# Designing an antibody Fv against a DUF4248 protein

The target is a DUF4248 domain-containing protein from Flexibacter flexilis DSM 6793.

Target sequence: MKEKEANNFNFTAMSKAQITEAYNFRDFKSVHARIKDIVNIGRRKMFTPKEVSLIVDALGPFGSKP

Starting Fv, numbered sequentially along each chain: VH: QVQLQESGPGLVKPSETLSLTCTVSGGSIKTSGYGWGWIRQPPGKGLEWIGSIYLTGNTFYNPSLKSRVTISVDTSKNQFSLKMNSMTAADTAVYYCARLRSLPIKGKPFSVSIVVDYWGQGTLVTVSS VL: QSALTQPPSVSGAPGQRVAISCTGSSANVIAGNYVHWYQQLPRTAPKLLIYGNSNRPSGVPDRFSGSQSGTSASLVITGLQPEDEADYFCQSYDNSGFIFVFGTGTKVTVL

Computed backbone of the complex, before any changes:
Amino acid sequence: MKEKEANNFNFTAMSKAQITEAYNFRDFKSVHARIKDIVNIGRRKMFTPKEVSLIVDALGPFGSKP
Amino acid sequence: QVQLQESGPGLVKPSETLSLTCTVSGGSIKTSGYGWGWIRQPPGKGLEWIGSIYLTGNTFYNPSLKSRVTISVDTSKNQFSLKMNSMTAADTAVYYCARLRSLPIKGKPFSVSIVVDYWGQGTLVTVSS
Amino acid sequence: QSALTQPPSVSGAPGQRVAISCTGSSANVIAGNYVHWYQQLPRTAPKLLIYGNSNRPSGVPDRFSGSQSGTSASLVITGLQPEDEADYFCQSYDNSGFIFVFGTGTKVTVL
Repeated sequence: MKEKEANNFNFTAMSKAQITEAYNFRDFKSVHARIKDIVNIGRRKMFTPKEVSLIVDALGPFGSKP
Repeated sequence: QVQLQESGPGLVKPSETLSLTCTVSGGSIKTSGYGWGWIRQPPGKGLEWIGSIYLTGNTFYNPSLKSRVTISVDTSKNQFSLKMNSMTAADTAVYYCARLRSLPIKGKPFSVSIVVDYWGQGTLVTVSS
Repeated sequence: QSALTQPPSVSGAPGQRVAISCTGSSANVIAGNYVHWYQQLPRTAPKLLIYGNSNRPSGVPDRFSGSQSGTSASLVITGLQPEDEADYFCQSYDNSGFIFVFGTGTKVTVL
């Protein structure tokens, strides 16, 4: 499956709180420790769809406890 | 493009440990957006997922096998590996390594599907005395 | 028990249409989910044929199509060719258990 074909399946943008909930962490600080070398949200409120994709590919599917 | 190649012994004695390695070429485990998996197929039978690993080392195992399976990744060698303890004749199968892609499900923002987008060639492992 | 059910075999003459069903025993493995299909030619590894219910990767002929409705998914081959003789597997992913669920497999025979 080529990169172009996968682009028809875009994640939605997600906030820090949404990512924290999606992985069942108590707070974003715990999530940040796991993803800081993968994506950098900086001062933004939302991870972009591409950044969400990178998070899922590093941590595994939503609902898991990485 | 990306290629996956299994390596390891084709013959394993009962009760011993299977050790397989998948070498990834044409792409990088460390920088690619993928999970990595092991799937087996007993001769003339169907496909059985063994387990998966993600870049951060997070692993997922088939519940029926999880007590005997360990999957690991070595990003410096661009490889991931399978160890399966206590092999029996029922474990005789072709073993495939796999590249996995996560797809968001439309209308379910906290759910994904996972697809195997590339398979290795497979390696036959026979468990016999 | 978690496997998706497929007919063991289907057959057709060259140029004909065959359909392969894929049904789940659990409500959520197909309904509201995606089904993927793999083709396995004799003595070869499986390859991705259809993903996300109905999408064809590059290089897959448009005579292969997939669909999903309710608790059932279907792979259809039109204009059946001798080289389509293979085993076909559906697959879904169970988010609640983090489990890959493969179908039982269907052998397509070209008469």

All structures and binding effects described here are computed, not measured.

## Heavy-chain loops and the target's C-terminal end

Design 1. What does H:I114->R do, given that the isoleucine packs against target P61? (H: and L: mark the antibody's heavy and light chains; unprefixed residues are the target's.)

Prediction: Computed binding goes down sharply, and no reliable pose emerges. A long, charged side chain probably fits poorly beside the nonpolar proline ring.

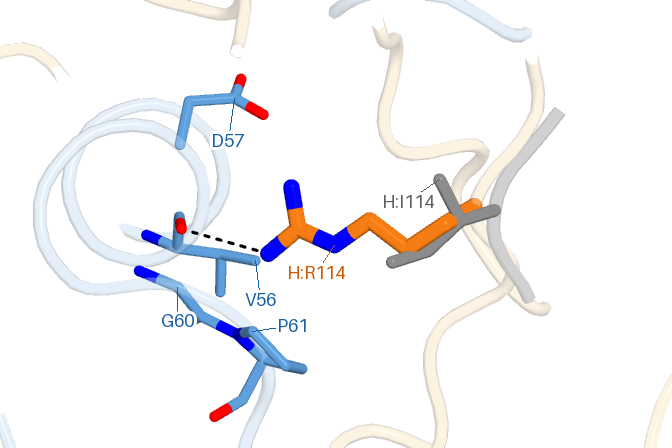
H:I114->R near target V56, D57, G60 and P61, with the old side chain gray, the new one orange and target residues blue. The close-ups each come from a single predicted structure, whose polar contacts are dashed; the text goes by what most predictions agree on, which may be fewer bonds.

Design 2. How do H:F60->R, H:L103->H and H:S111->R fare? H:F60 lies against G60, P61 and S64, H:L103 meets F9, and H:S111 grazes F62.

Prediction: They are expected to reduce affinity greatly, leaving the pose uncertain. Making two hydrophobic contact residues polar may be responsible.

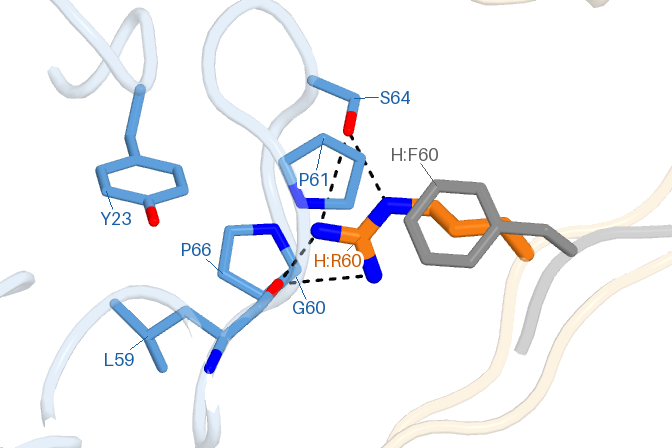
H:F60->R near target G60, P61 and S64.

Design 3. What follows from H:Y54->H, H:N58->L, H:F110->V and H:V112->L? H:Y54 covers D57 and L59 through P61, and H:N58 hydrogen-bonds to the L59 backbone. H:F110 touches M14 and A22, and H:V112 touches F11, P61 and F62.

Prediction: Computed binding goes far down, without a dependable pose. Leucine cannot make asparagine's side-chain hydrogen bond, and two aromatics shrink; any of these could matter.

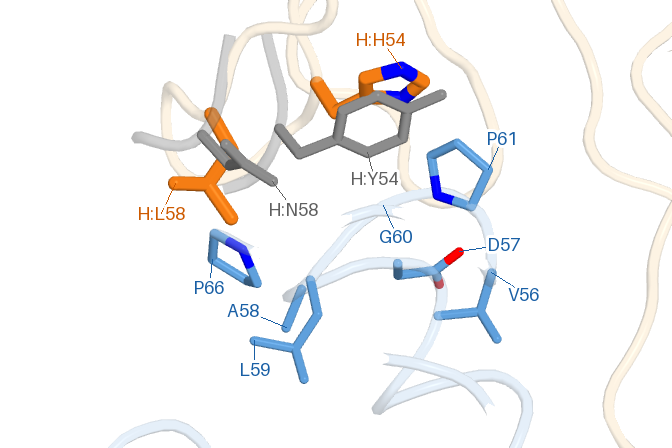
H:Y54->H and H:N58->L beside target V56 through P61.

Design 4. What about H:G33->N, H:L55->F, H:R99->L and H:D117->S? The first two positions brush D57, and H:L55 also A58. H:R99 grazes M1, while H:D117 packs against it.

Prediction: A large drop in affinity is expected, and the Fv cannot be placed confidently. The sparse original contacts do not explain it.

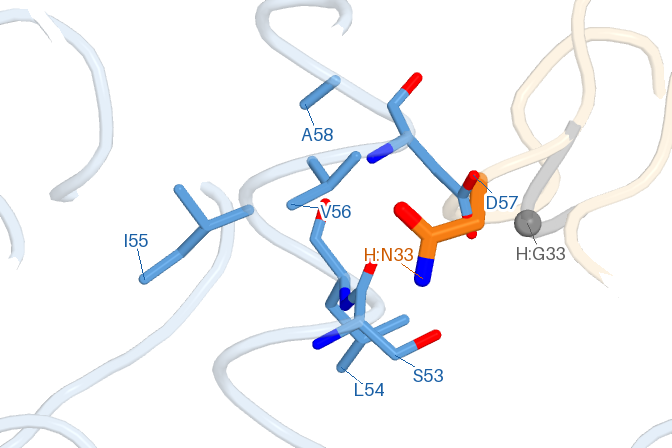
H:G33->N, laid onto the parent's pose, near target S53 through A58.

Design 5. What happens with H:S102->I, where serine only skims F11, V56 and D57?

Prediction: Computed binding goes up, and this becomes the parent sequence. Isoleucine packs against V56, G60 and P61, plausibly filling nonpolar space that serine left open. H:I102 is carried forward despite a lost contact between L:L48 and M1.

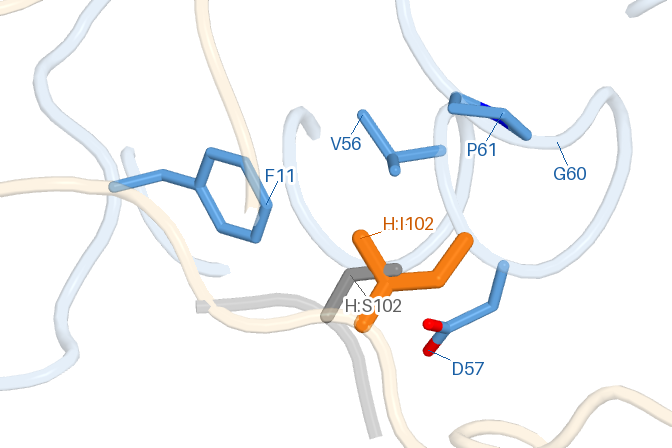
H:S102->I among target F11, V56, D57, G60 and P61.

## Around target A58 and F9

Design 6. How does the parent sequence respond to H:G33->R, H:T56->L, H:R101->L and H:P104->V? H:G33 bonds to D57 through its backbone, while H:T56 hydrogen-bonds to A58 and packs on A58 and L59. H:R101 touches M1, and H:P104 spans F9, N10 and F11.

Prediction: The set is expected to reduce affinity. H:R33 forms a salt bridge with D57 but sits near the like-charged K4. H:L56 reaches I38, H:L101 meets K4, and H:V104 loses F9. Repulsion and lost packing may outweigh the gains.

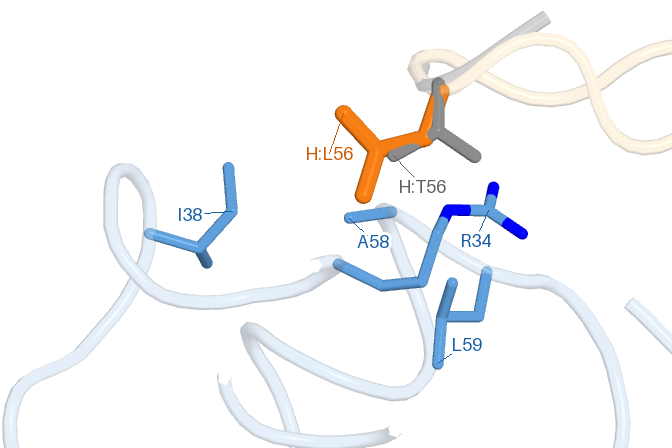
H:T56->L near target R34, I38, A58 and L59.

Design 7. What comes of H:G33->H, H:P104->I, L:G52->Y and L:F98->K? The old residues bond to D57, cover F9 through F11, graze F9 and pack on G63, respectively.

Prediction: Computed binding goes down steeply, and no trustworthy pose remains. Replacing two glycines with rings could crowd the interface or strain the loops.

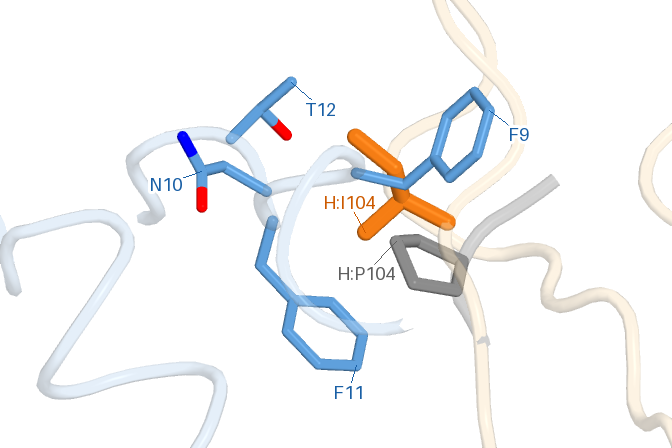
H:P104->I beside target F9 through T12.

Design 8. What is the effect of H:Y54->H, H:P104->N, H:I114->V and L:F98->Y? H:Y54 rests on G60 and P61, H:P104 on F9 through F11, H:I114 on P61, and L:F98 on G63.

Prediction: Affinity is expected to be greatly reduced, with the pose unresolved. Less hydrophobic coverage of both P61 and F9 is a possible cause.

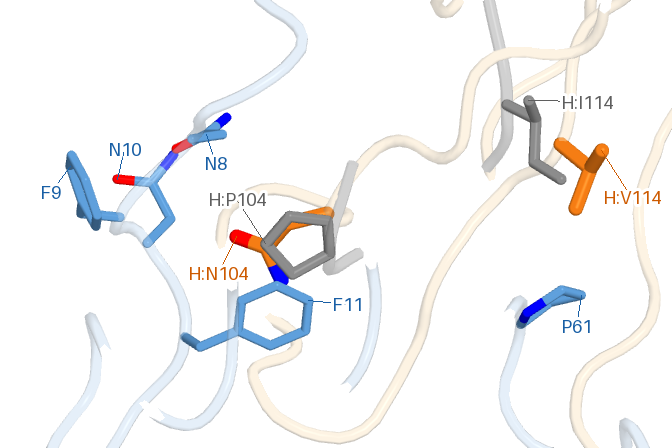
H:P104->N and H:I114->V with target F9 through F11 and P61.

Design 9. What does H:T56->V do alone? Threonine packs on A58 and L59 and bonds to A58 through both backbone and side chain.

Prediction: Computed binding holds steady, and the parent sequence stays. Valine loses the A58 bonds but packs on L59 and P66, while H:S32 gains D57. The hydroxyl appears dispensable.

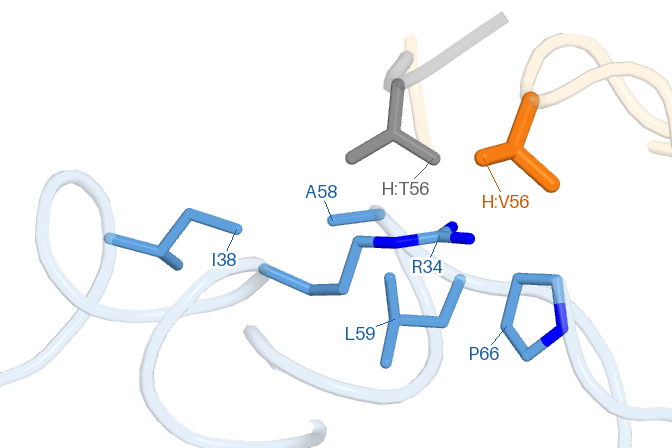
H:T56->V near target A58, L59 and P66.

Design 10. How do H:Y34->R, H:T56->L and L:F98->Y work together? H:Y34 hardly reaches D57, H:T56 holds A58 and L59, and L:F98 lies on G63.

Prediction: The combination is expected to enhance affinity, and all three mutations enter the parent sequence. H:L56 keeps the backbone bond to A58 and the packing, L:Y98 stays on G63, and H:R34 finds no stable partner. H:N58 gains a hydrogen bond to target R34, which may help, although no single mutation can be credited.

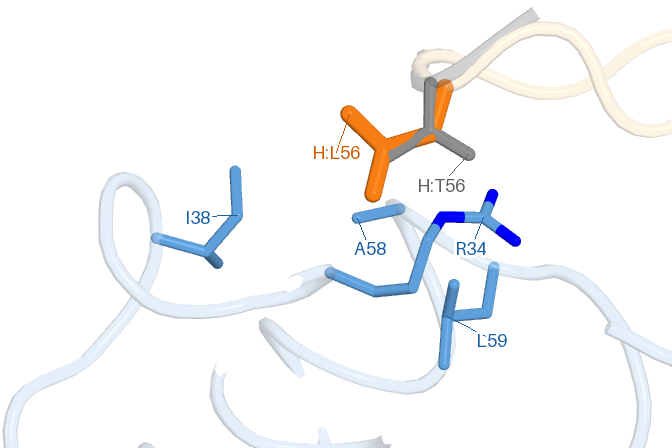
H:T56->L alongside target R34, I38, A58 and L59.

Design 11. What results from H:L56->Y, H:L103->M, H:P104->V and L:Y98->F? H:L56 holds A58 and L59, H:L103 meets F9, H:P104 covers F9 through F11, and L:Y98 touches G63.

Prediction: Computed binding is essentially unchanged, so the parent sequence remains. The pose shifts: H:Y56 bonds to the backbone of target R34, H:M103 keeps F9, H:V104 bonds to F9 and N10, and L:F98 adds P61 and S64. L:Y34 and L:N55 lose F9, so gains and losses may cancel.

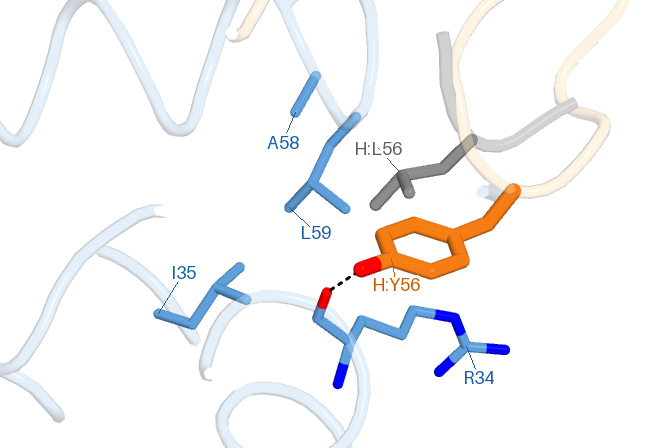
H:L56->Y near target R34, I35, A58 and L59.

## The light chain and neighboring heavy-chain loops

Design 12. What do H:N58->T, H:S111->R, L:G52->N and L:Y93->F bring? H:N58 bonds to target R34 and the L59 backbone, H:S111 grazes F62, L:G52 grazes F9, and L:Y93 packs on P61.

Prediction: Computed binding goes down. H:T58 retains only the L59 bond, L:F93 hardly reaches P61, and H:L103 and L:Y34 lose F9. New salt bridges to E3 and D57 apparently cannot make up for this.

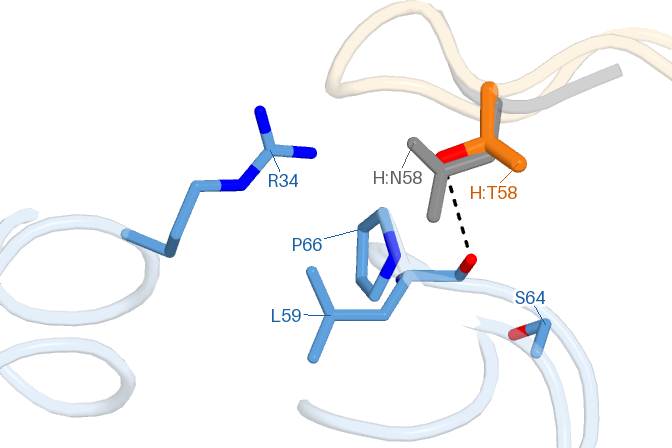
H:N58->T near target R34, L59, S64 and P66.

Design 13. What happens with H:G33->S, H:I114->V, L:G52->N and L:Y98->W? The glycines skim D57 and F9, respectively; H:I114 packs on P61 and L:Y98 on G63.

Prediction: These mutations are expected to reduce affinity. H:S33 packs on D57, and L:W98 bonds to the F62 backbone and adds S64. However, H:V114 scarcely reaches P61 and L:Y34 loses F9, which may cost more.

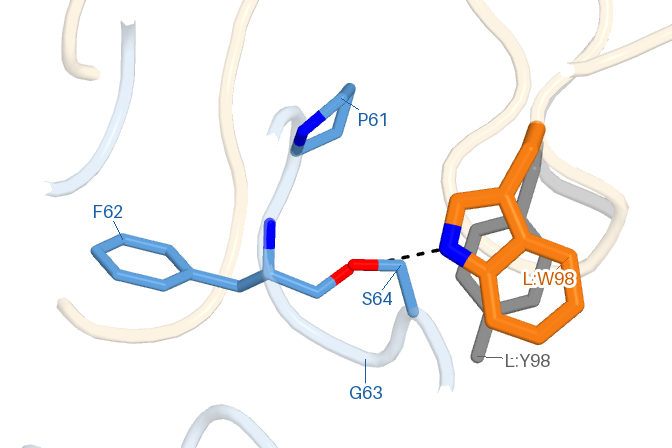
L:Y98->W beside target P61 through S64.

Design 14. What does L:N55->H do, where asparagine packs against F9?

Prediction: Computed binding stays level, and the mutation is not kept. Histidine also packs on F9, suggesting that either polar side chain serves here.

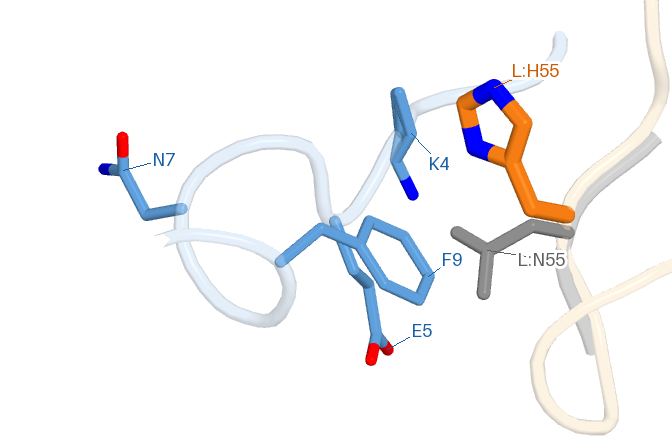
L:N55->H near target K4, E5, N7 and F9.

Design 15. And H:R99->N, at a position with no lasting target contact?

Prediction: Affinity is expected to stay about the same, and the parent sequence is retained. Asparagine also finds no partner, so the charge seems unimportant here.

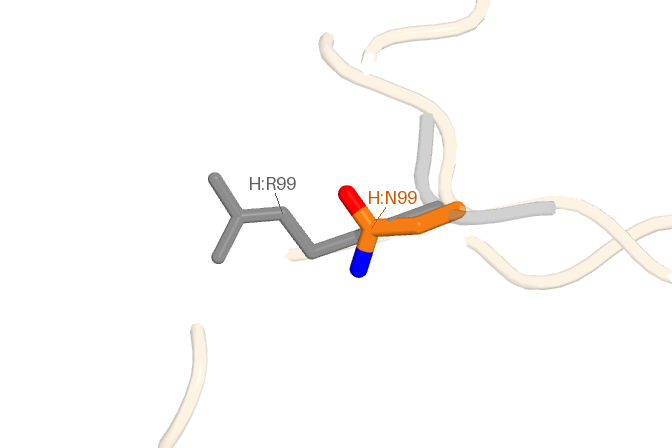
H:R99->N, with no target residue close enough to draw.

## CDR-H2 and the surface from V56 to P61

Design 16. How do H:Y54->N, L:S58->N and L:Y98->S fare? H:Y54 covers L59 through P61, L:S58 has no regular partner, and L:Y98 rests on G63.

Prediction: Computed binding goes down a long way. H:N54 bonds to the A58 backbone and L:N58 to E5, but L:S98 loses contact, and H:L56 and H:N58 lose bonds to A58 and target R34. Small polar residues probably cannot replace the aromatic packing.

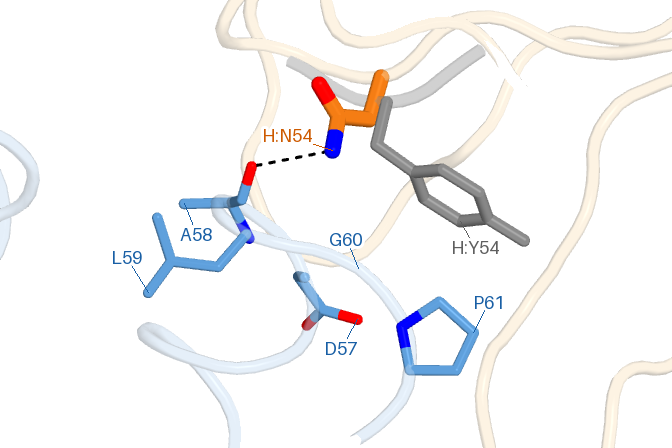
H:Y54->N beside target D57 through P61.

Design 17. What follows from H:L55->Y, H:P109->G, L:Y34->A and L:Y51->R? H:L55 packs on A58 and bonds to it backbone to backbone, H:P109 brushes F62, and both tyrosines pack on F9.

Prediction: Reduced affinity is expected. The pose shifts, H:Y55 only skims A58, and both light-chain replacements give up packing on F9. These losses likely outweigh new polar contacts with D57 and K65.

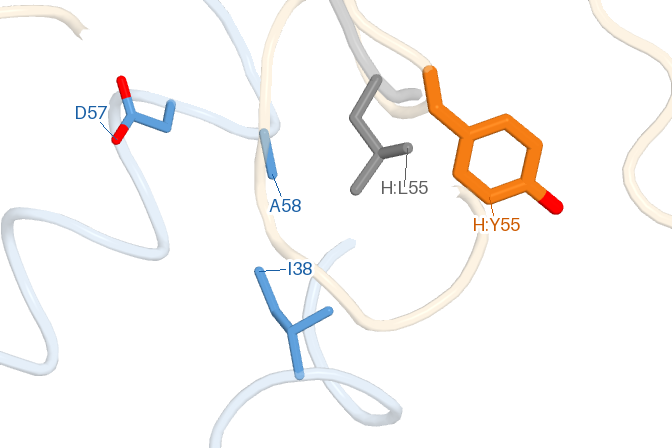
H:L55->Y near target I38, D57 and A58.

Design 18. What is the effect of H:G35->A, H:W36->V, H:I102->T and L:S58->N? Only H:I102 makes steady contacts, with V56, G60 and P61.

Prediction: Computed binding goes up, and all four mutations are kept. H:T102 packs only on V56, while the other new residues touch little or nothing. H:Y54 extends onto V56 and D57, and H:L55 makes a backbone bond to D57, although H:I114 and L:Y93 lose P61. The loops may seat better, but the contacts do not settle the cause.

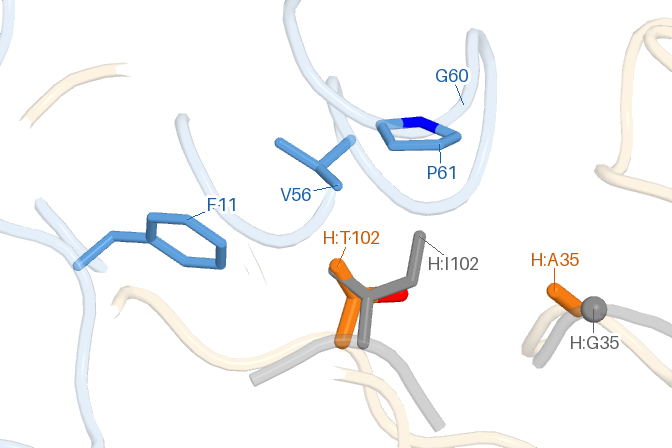
H:I102->T and H:G35->A with target F11, V56, G60 and P61.

## The final Fv

Design 18 is the best overall, with a confidently modeled interface and far better predicted binding than the start. It carries H:Y34->R, H:G35->A, H:W36->V, H:T56->L, H:S102->T, L:S58->N and L:F98->Y.

Final sequence: VH: QVQLQESGPGLVKPSETLSLTCTVSGGSIKTSGRAVGWIRQPPGKGLEWIGSIYLLGNTFYNPSLKSRVTISVDTSKNQFSLKMNSMTAADTAVYYCARLRTLPIKGKPFSVSIVVDYWGQGTLVTVSS VL: QSALTQPPSVSGAPGQRVAISCTGSSANVIAGNYVHWYQQLPRTAPKLLIYGNSNRPNGVPDRFSGSQSGTSASLVITGLQPEDEADYFCQSYDNSGYIFVFGTGTKVTVL

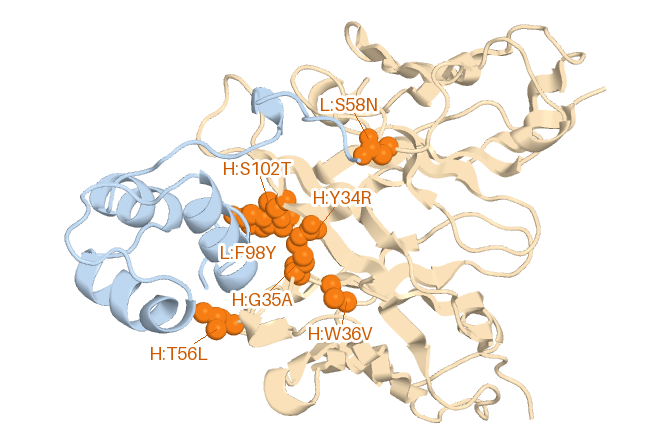
The final complex, with the target pale blue, the binder pale orange and side chains that differ from the start as orange spheres.

## What this target wants from a binder

The predictions favor aromatic and nonpolar coverage of two regions. Along target V56 through S64, H:Y54, H:F60, H:V112 and L:Y98 pack around P61, with H:F110 on neighboring F62. Around target F9, the packing comes from H:L103, H:P104, L:Y34, L:Y51 and L:N55.

Hydrogen bonds complete the modeled fit. The backbones of H:L55 and H:L56 pair with D57 and A58, H:N58 bonds to L59 and S64, and H:R101 forms a salt bridge with E5. Position H:56 tolerates several side chains. At H:102, isoleucine is favored over serine, and threonine also reaches V56 in the final setting.

The predictions argue against arginine at H:114. More tentatively, because these mutations come only in groups, they disfavor shrinking H:Y54, enlarging H:G33 or L:G52, and stripping the tyrosines from around F9. Added salt bridges do not reliably raise computed binding when packing is lost.